# Editing an antibody Fv against D-alanine--poly(phosphoribitol) ligase subunit 2

The starting design was an antibody Fv set against a largely helical face of bacterial D-alanine--poly(phosphoribitol) ligase subunit 2. All structures and outcomes here were computed, with each edit's effect inferred from a predicted interface and never measured.

Target: METLLKILAELRPDVDFEENKELVDSGELDSFDIVSLVGELCEAYEIQIGAEDIIPENFNSVEAIMALVKRLQED

Starting design: VH: QVQLQQSGPELVKPGASVKISCKASGYTFTSYDISWVKQRPGEGPEWIGRINPKSGRTSSTGKFKDKATLTADKSSNTAYIHLSSLTSEDSAVYFCARGDLLNTLLYWGQGTTLTVSS VL: DIQMTQSPASLSASVGEAVTITCRLSENRLAAVAWYQQKQGKSPQLLVYRDGKLGEGVPSRFSGSGSGTQFSLKINSLQPEDFGTYYCQHLLYEPYTFGGGTKLEIK

The predicted pose of the binder on its target:
Amino acid sequence: METLLKILAELRPDVDFEENKELVDSGELDSFDIVSLVGELCEAYEIQIGAEDIIPENFNSVEAIMALVKRLQED
Amino acid sequence: QVQLQQSGPELVKPGASVKISCKASGYTFTSYDISWVKQRPGEGPEWIGRINPKSGRTSSTGKFKDKATLTADKSSNTAYIHLSSLTSEDSAVYFCARGDLLNTLLYWGQGTTLTVSS
Amino acid sequence: DIQMTQSPASLSASVGEAVTITCRLSENRLAAVAWYQQKQGKSPQLLVYRDGKLGEGVPSRFSGSGSGTQFSLKINSLQPEDFGTYYCQHLLYEPYTFGGGTKLEIK
């Protein structure tokens, strides 16, 4: 969790990630942000994120992103 | 219904510049990136770059960074590609396309034929 | 930059047959490929993307599969309208490179 919040704060210091539950759906995270975020998550957590995982439901909140990471770590 | 309507064919001289437009309708223009793709006769498509119409942020391949400039006008829902210092190698059909989070190109414009001829 | 090697370059098959087109990436860092069909003189049209999701209006005889560096598009029970050129495209990480294409002719 702390690693994820640090990644998010460095990516977009202007966004309140813990308050927003529609990060993708509201447009706060765009496709440029998603590409950077996926790269950083894969490196930090030593996971592989596939195309089937890159959907708004997995990125609309910090909780959703952390749940995705944990699922992929269990693979 | 998502539509991307491109400007008409262009015939220009070497060394000139051209600006091709892509007018979007049927969706919220600022919610999706617009990509540009080049295709020369008999060849496959070549991805040039993309623009986020909300922020104006762009990215393009190194091959095109000095050739193509991507812009968007939110008030007219129109994306543009500006091609400079034209040569015969720039003769192609240019497409705009709307991308998703992965840059999958779900909806395509009809294409704009550019002919660079002395 | 990631190179996309698409094979075969051309293919001829009969109506009702199944065909497979392959796209190989030069690096094992990528999660996804999209597949497009292009008719002569027309814009490309999305067929399959992500983990095999069909584009809007795309018949179920089209399917995509693959992982790592190798991805395939399969067309079951070819129809006359399936002739054209097929392209794969690298997704997620720039540059979004296309494969060289596969020209499909129906006998």

HC and LC mark the binder's heavy and light chains, each numbered sequentially.

HC D33 and R50 hydrogen-bonded to target S31, and HC N52 to target D30, while CDR-H2 gathered around target F32. In CDR-H3, HC L101 and L102 covered a nonpolar patch formed by target V24, A51, I54 and P56. The LC reached target V35, A51, E52 and I54. Each mutant was compared with the baseline, the best design up to that point.

## Around target S31 and I54

The first mutant combined HC D33L and LC A31S. HC D33 had hydrogen-bonded to target S31, while LC A31 had no lasting contact. Relative to the baseline, the pair made a poorer predicted binder. No reliable pose emerged, though leucine's inability to accept that hydrogen bond is a plausible cause.

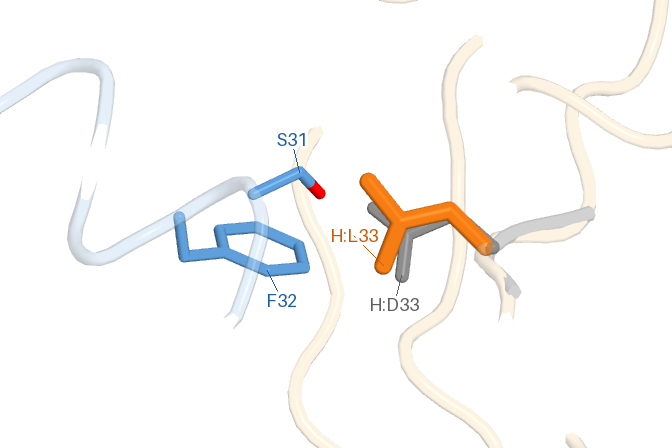
HC D33L on the earlier pose beside target S31 and F32, with the old side chain gray, the new one orange and the target blue. Throughout, dashed lines are the polar contacts of just the one model drawn; only those that persist from model to model count as bonds in the text.

HC L102K, LC L92Q and LC Y93T replaced residues resting on target A51 and I54, on I54, and on V35, respectively. The predicted outcome for engagement was a loss. The placement became uncertain, perhaps because charged and polar groups cover these nonpolar side chains poorly.

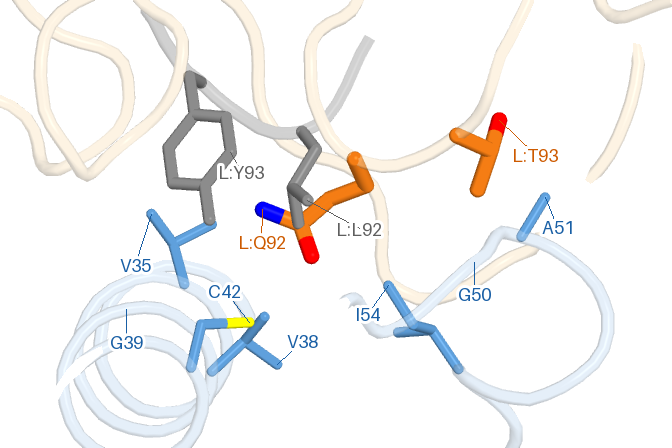
LC L92Q and Y93T with target residues including V35, A51 and I54.

Next came HC D33S, S59I and L101S. The old residues had, in turn, bonded to target S31, touched F32, and covered V24, I54 and P56. Predicted binding worsened, with no dependable pose. Serine offers little of leucine's greasy surface and less reach than aspartate, so either loss could have mattered.

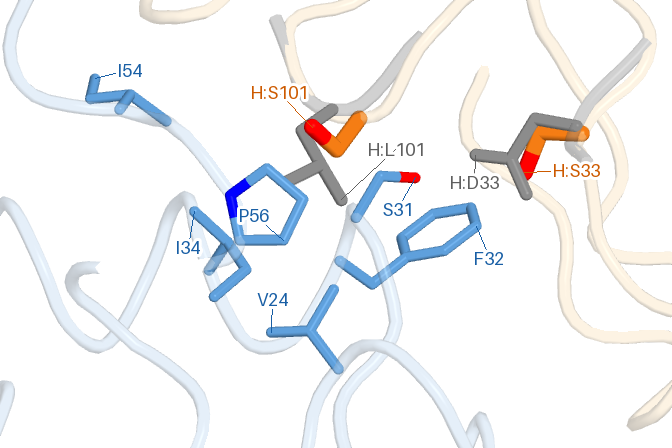
HC L101S and D33S on the earlier pose, with target residues including V24, S31, I54 and P56.

## CDR-L2 and its neighbours

HC D33S reappeared with LC D51E and Y96W. HC D33 had bonded to target S31, LC D51 sat against the like-charged target E52, and LC Y96 grazed target V35. This made a poorer predicted binder, again without a settled pose. Glutamate would preserve any repulsion, but the missing HC aspartate was equally suspect.

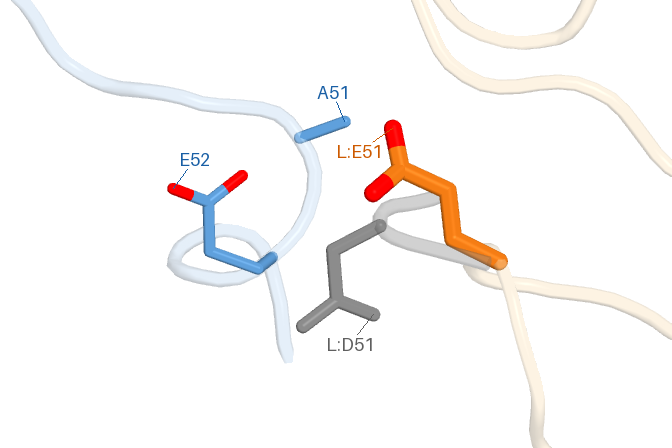
LC D51E beside target A51 and E52.

HC S59T and LC R50Y changed residues lying against target F32 and A51, respectively. The modelled outcome was essentially no change. Both replacements kept those contacts, and HC R57 gained a salt bridge to target D30 while approaching the like-charged target R12. Packing on alanine presumably needed no charge. The starting design remained the baseline.

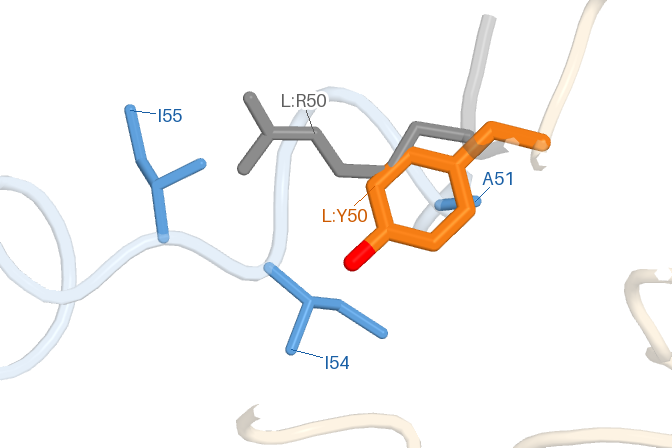
LC R50Y with target A51, I54 and I55.

## CDR-H2 and the target F32 region

HC R57D and T58V were tried with LC Y93T. HC R57 had leaned on target F32, HC T58 had brushed it, and LC Y93 had covered target V35. Predicted binding worsened. With no trustworthy pose, I can only suggest that shorter side chains at HC 57 and LC 93 gave up useful packing.

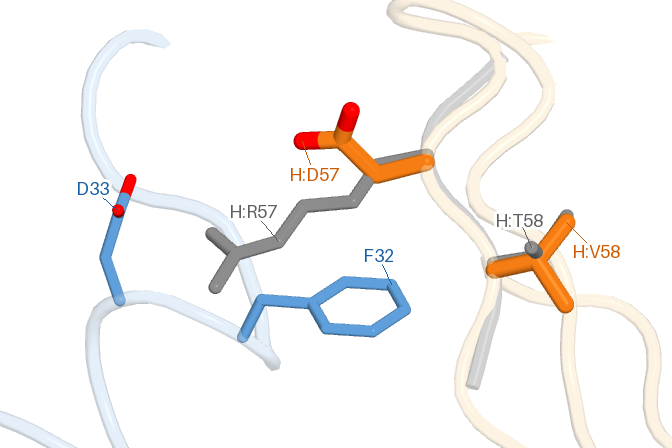
HC R57D and T58V on the earlier pose, near target F32 and D33.

HC D33Y and R50P replaced both hydrogen-bond partners of target S31, and HC R50 had also touched target F32. The result was a poorer predicted binder that could not be placed with confidence. Tyrosine may have crowded the site, and proline may have distorted the strand entering CDR-H2.

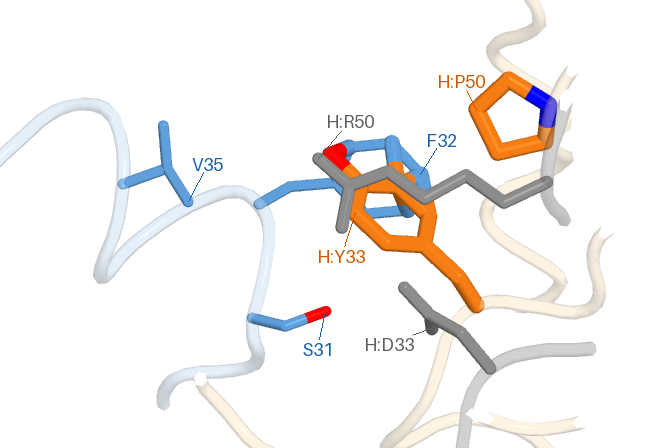
HC D33Y and R50P with target S31, F32 and V35.

Then came HC K54G, HC S59D and LC A32F. HC K54 had skimmed target S26 and G27, HC S59 had touched target F32, and LC A32 barely reached target A51. The predicted outcome was an improvement, and all three edits entered the baseline.

LC F32 now lay across target G50, A51 and I54. HC G54 made no regular contact, and HC D59 stayed on target F32. At target D30, HC S55 took over the hydrogen bond from HC N52, and HC R57 packed alongside, near target R12. An aromatic ring filling space over small nonpolar residues is an attractive explanation, although it was never tested alone.

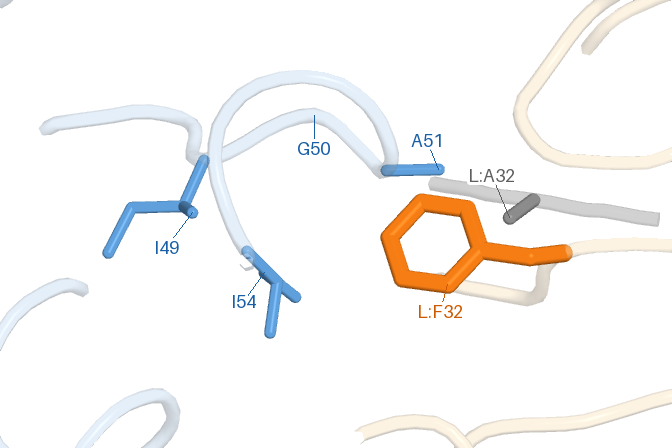
LC A32F with target I49, G50, A51 and I54.

HC T58F and the reversion HC D59S changed a glancing and a closer contact with target F32. Predicted binding improved, making this the baseline. Neither new residue consistently touched the target. The pose shifted: HC L102 traded target A51 for V35, and LC F32 left target G50 and A51. These contacts don't readily explain the gain.

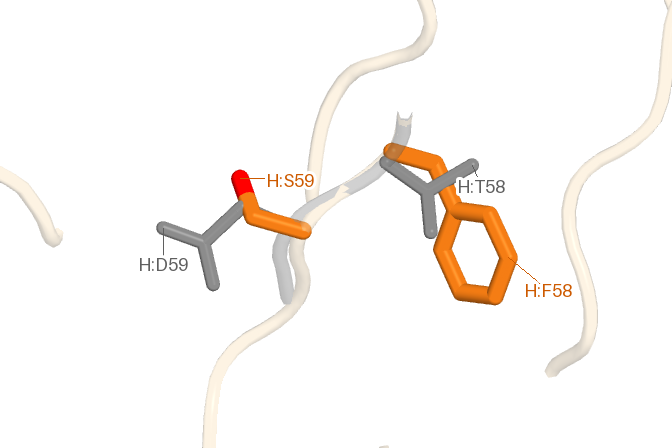
HC D59S and T58F, with the old binder laid onto the new pose and no target residue close enough to draw.

## Around target D30 and D33

HC R57S was paired with LC R50T. By now HC R57 formed salt bridges with target D30 and D33, despite nearby target R12, while LC R50 rested on target A51. The pair made a poorer predicted binder. Neither replacement kept a steady contact, probably because both were too short.

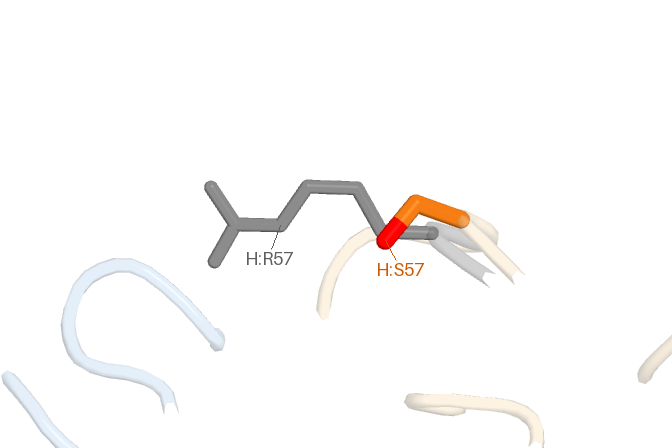
HC R57S, with the old binder laid onto the new pose and no target residue within drawing range.

HC Y32I, R50L and L102I changed, respectively, a residue without steady contact, one on target F32, and one on target V35 and I54. The computed outcome was about even, so the baseline stayed. In a shifted pose, HC I32 remained unengaged, L50 still touched target F32, and I102 kept only target I54. HC L101 gained target I34, and LC F32 regained target G50 and A51, which may have compensated.

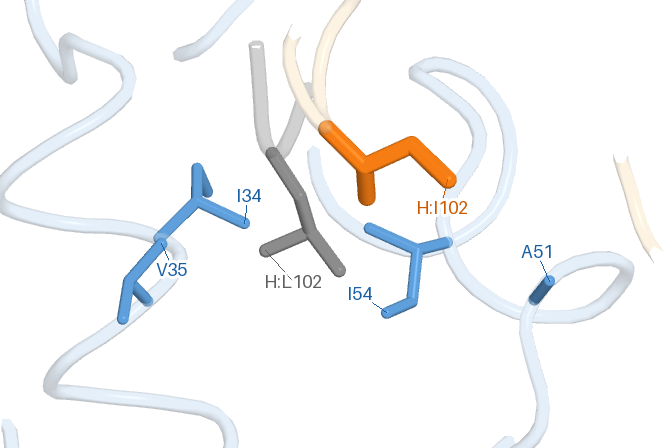
HC L102I with target I34, V35, A51 and I54.

HC R50A and R57K altered the arginine on target F32 and the one bridging target D30 and D33. Predicted binding worsened sharply, and no credible pose remained. Since leucine had been tolerated at HC 50, lost bulk there is a reasonable suspect. Lysine may also have been unable to reproduce arginine's two-way bridge.

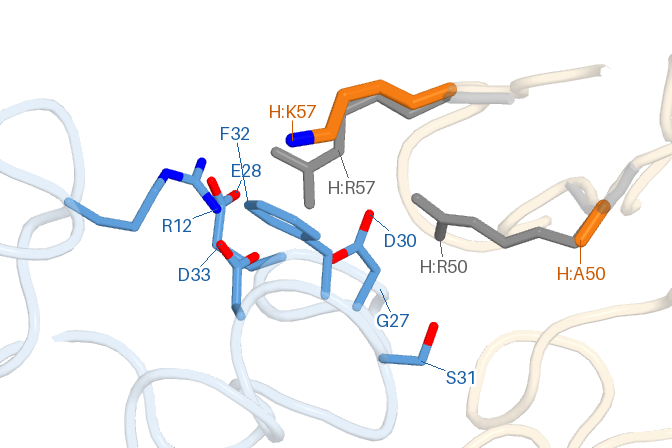
HC R57K and R50A on the earlier pose, with target residues including D30, F32 and D33.

HC N52Q and R57E replaced a light touch on target D30 and those same salt bridges. Relative to the baseline, they made a roughly equivalent predicted binder and were not kept.

The pose moved, leaving HC E57 unengaged and breaking the bond from HC D33 to target S31. In exchange, HC Q52 met target G27, HC S31 met target P56, HC L102 met target I34, and LC K53 formed a salt bridge with target E52. Those gains apparently offset the losses, so the HC R57 bridges were not indispensable.

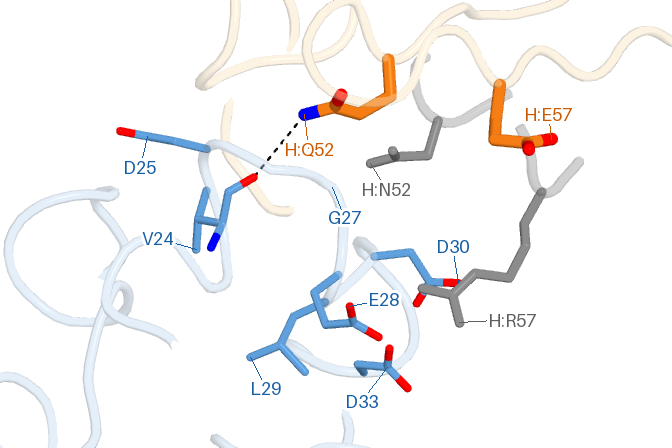
HC N52Q and R57E with target residues including G27, D30 and D33.

## CDR-H3 and the surrounding loops

HC T28G and L101R changed a residue with no regular contact and a leucine on target I54. The predicted outcome was a large loss. The binder adopted a different pose in which neither new residue held a contact. Putting a charge against the nonpolar patch was the likelier cause.

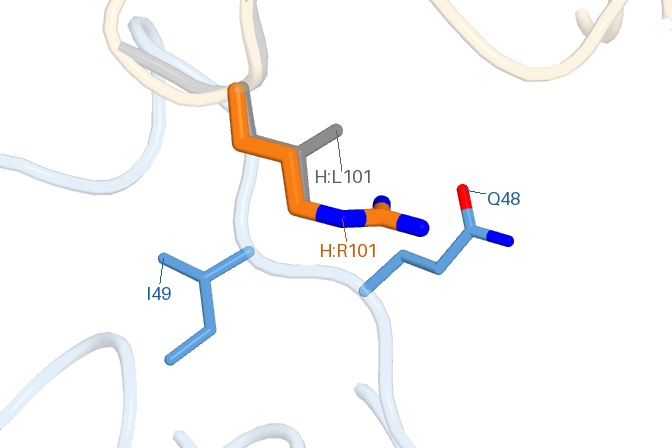
HC L101R, with the old binder laid onto the new pose, near target Q48 and I49.

HC G54N and N103L both replaced residues lacking steady target contacts. Predicted binding worsened. HC N54 grazed target G27 and HC L103 packed on target S31, so added contact was no guarantee of benefit. Possibly the loop preferred glycine's flexibility, or leucine disturbed a polar site.

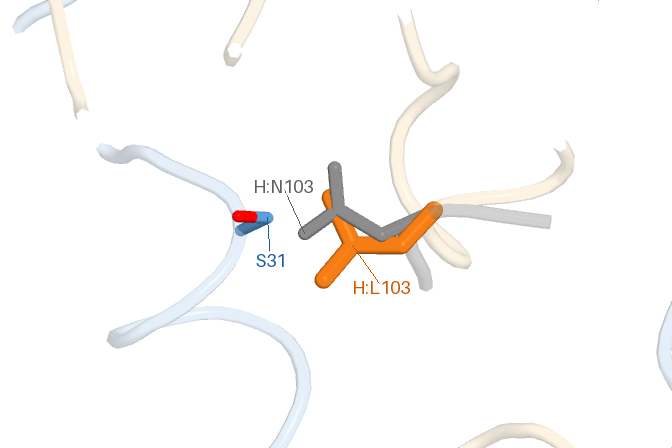
HC N103L beside target S31.

LC R29D and L92G replaced an unengaged arginine and a leucine that now only brushed target V35. The pair made a better predicted binder and was kept. LC D29 remained unengaged, and LC G92 still brushed target V35. HC N52 gained target G27 and HC L102 gained target I34, although HC D33 drew near the like-charged target D30. Removing bulk may have let the HC settle, but the two edits were not separated.

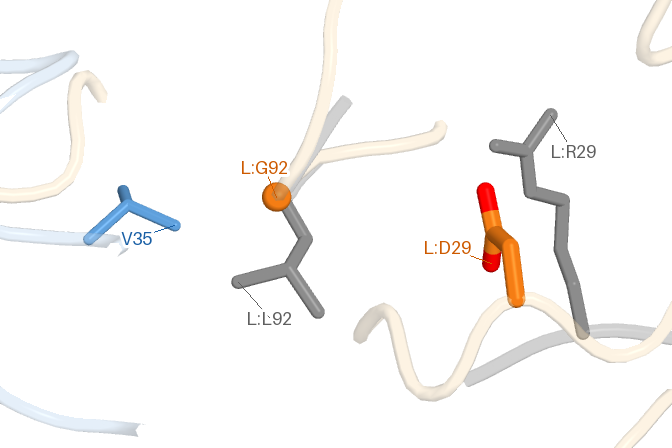
LC L92G and R29D with target V35.

## The whole interface

That mutant was the overall best, predicted to bind far better than the start, with moderate confidence in its interface. It carried HC K54G and T58F plus LC R29D, A32F and L92G.

Final design: VH: QVQLQQSGPELVKPGASVKISCKASGYTFTSYDISWVKQRPGEGPEWIGRINPGSGRFSSTGKFKDKATLTADKSSNTAYIHLSSLTSEDSAVYFCARGDLLNTLLYWGQGTTLTVSS VL: DIQMTQSPASLSASVGEAVTITCRLSENDLAFVAWYQQKQGKSPQLLVYRDGKLGEGVPSRFSGSGSGTQFSLKINSLQPEDFGTYYCQHLGYEPYTFGGGTKLEIK

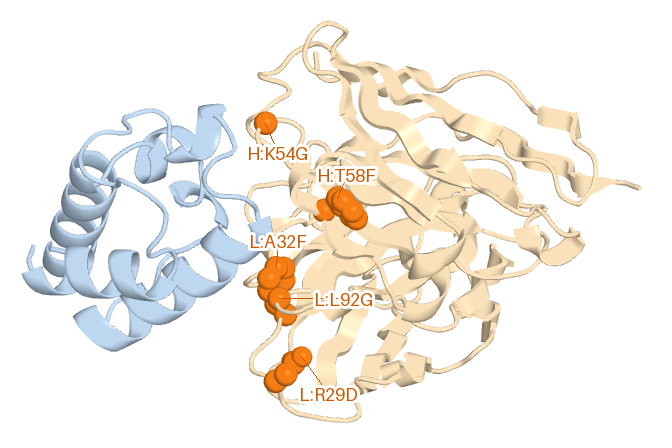
The final complex, target pale blue and binder pale orange, with side chains that differ from the start as orange spheres.

The predictions favor nonpolar coverage of the target's hydrophobic patch. In the final model, HC L101 covered target V24, I54, I55 and P56, while HC L102 covered target I34, V35 and I54. HC Y32 on target P56 and LC Y49 on target A51 lined the edges.

The acidic region beside it suited polar partners. HC D33 hydrogen-bonded to target S31, HC T30 and S31 bonded to target D25, and HC R50 and R57 formed salt bridges with target D30, the latter also reaching target D33. Farther off, LC R50 bonded to the backbone of target I49.

On this evidence, the models favor leucine-like side chains at HC 101 and 102, aspartate at HC 33, and substantial side chains at HC 50 and LC 50. Arginine suits HC 57 in this pose. Phenylalanine at HC 58 and LC 32, glycine at HC 54 and LC 92, and aspartate at LC 29 are worth keeping, though their support comes only from combined edits. Avoid charged or small polar residues on the hydrophobic patch, and avoid stripping away side chains that reach the target without gaining contacts elsewhere.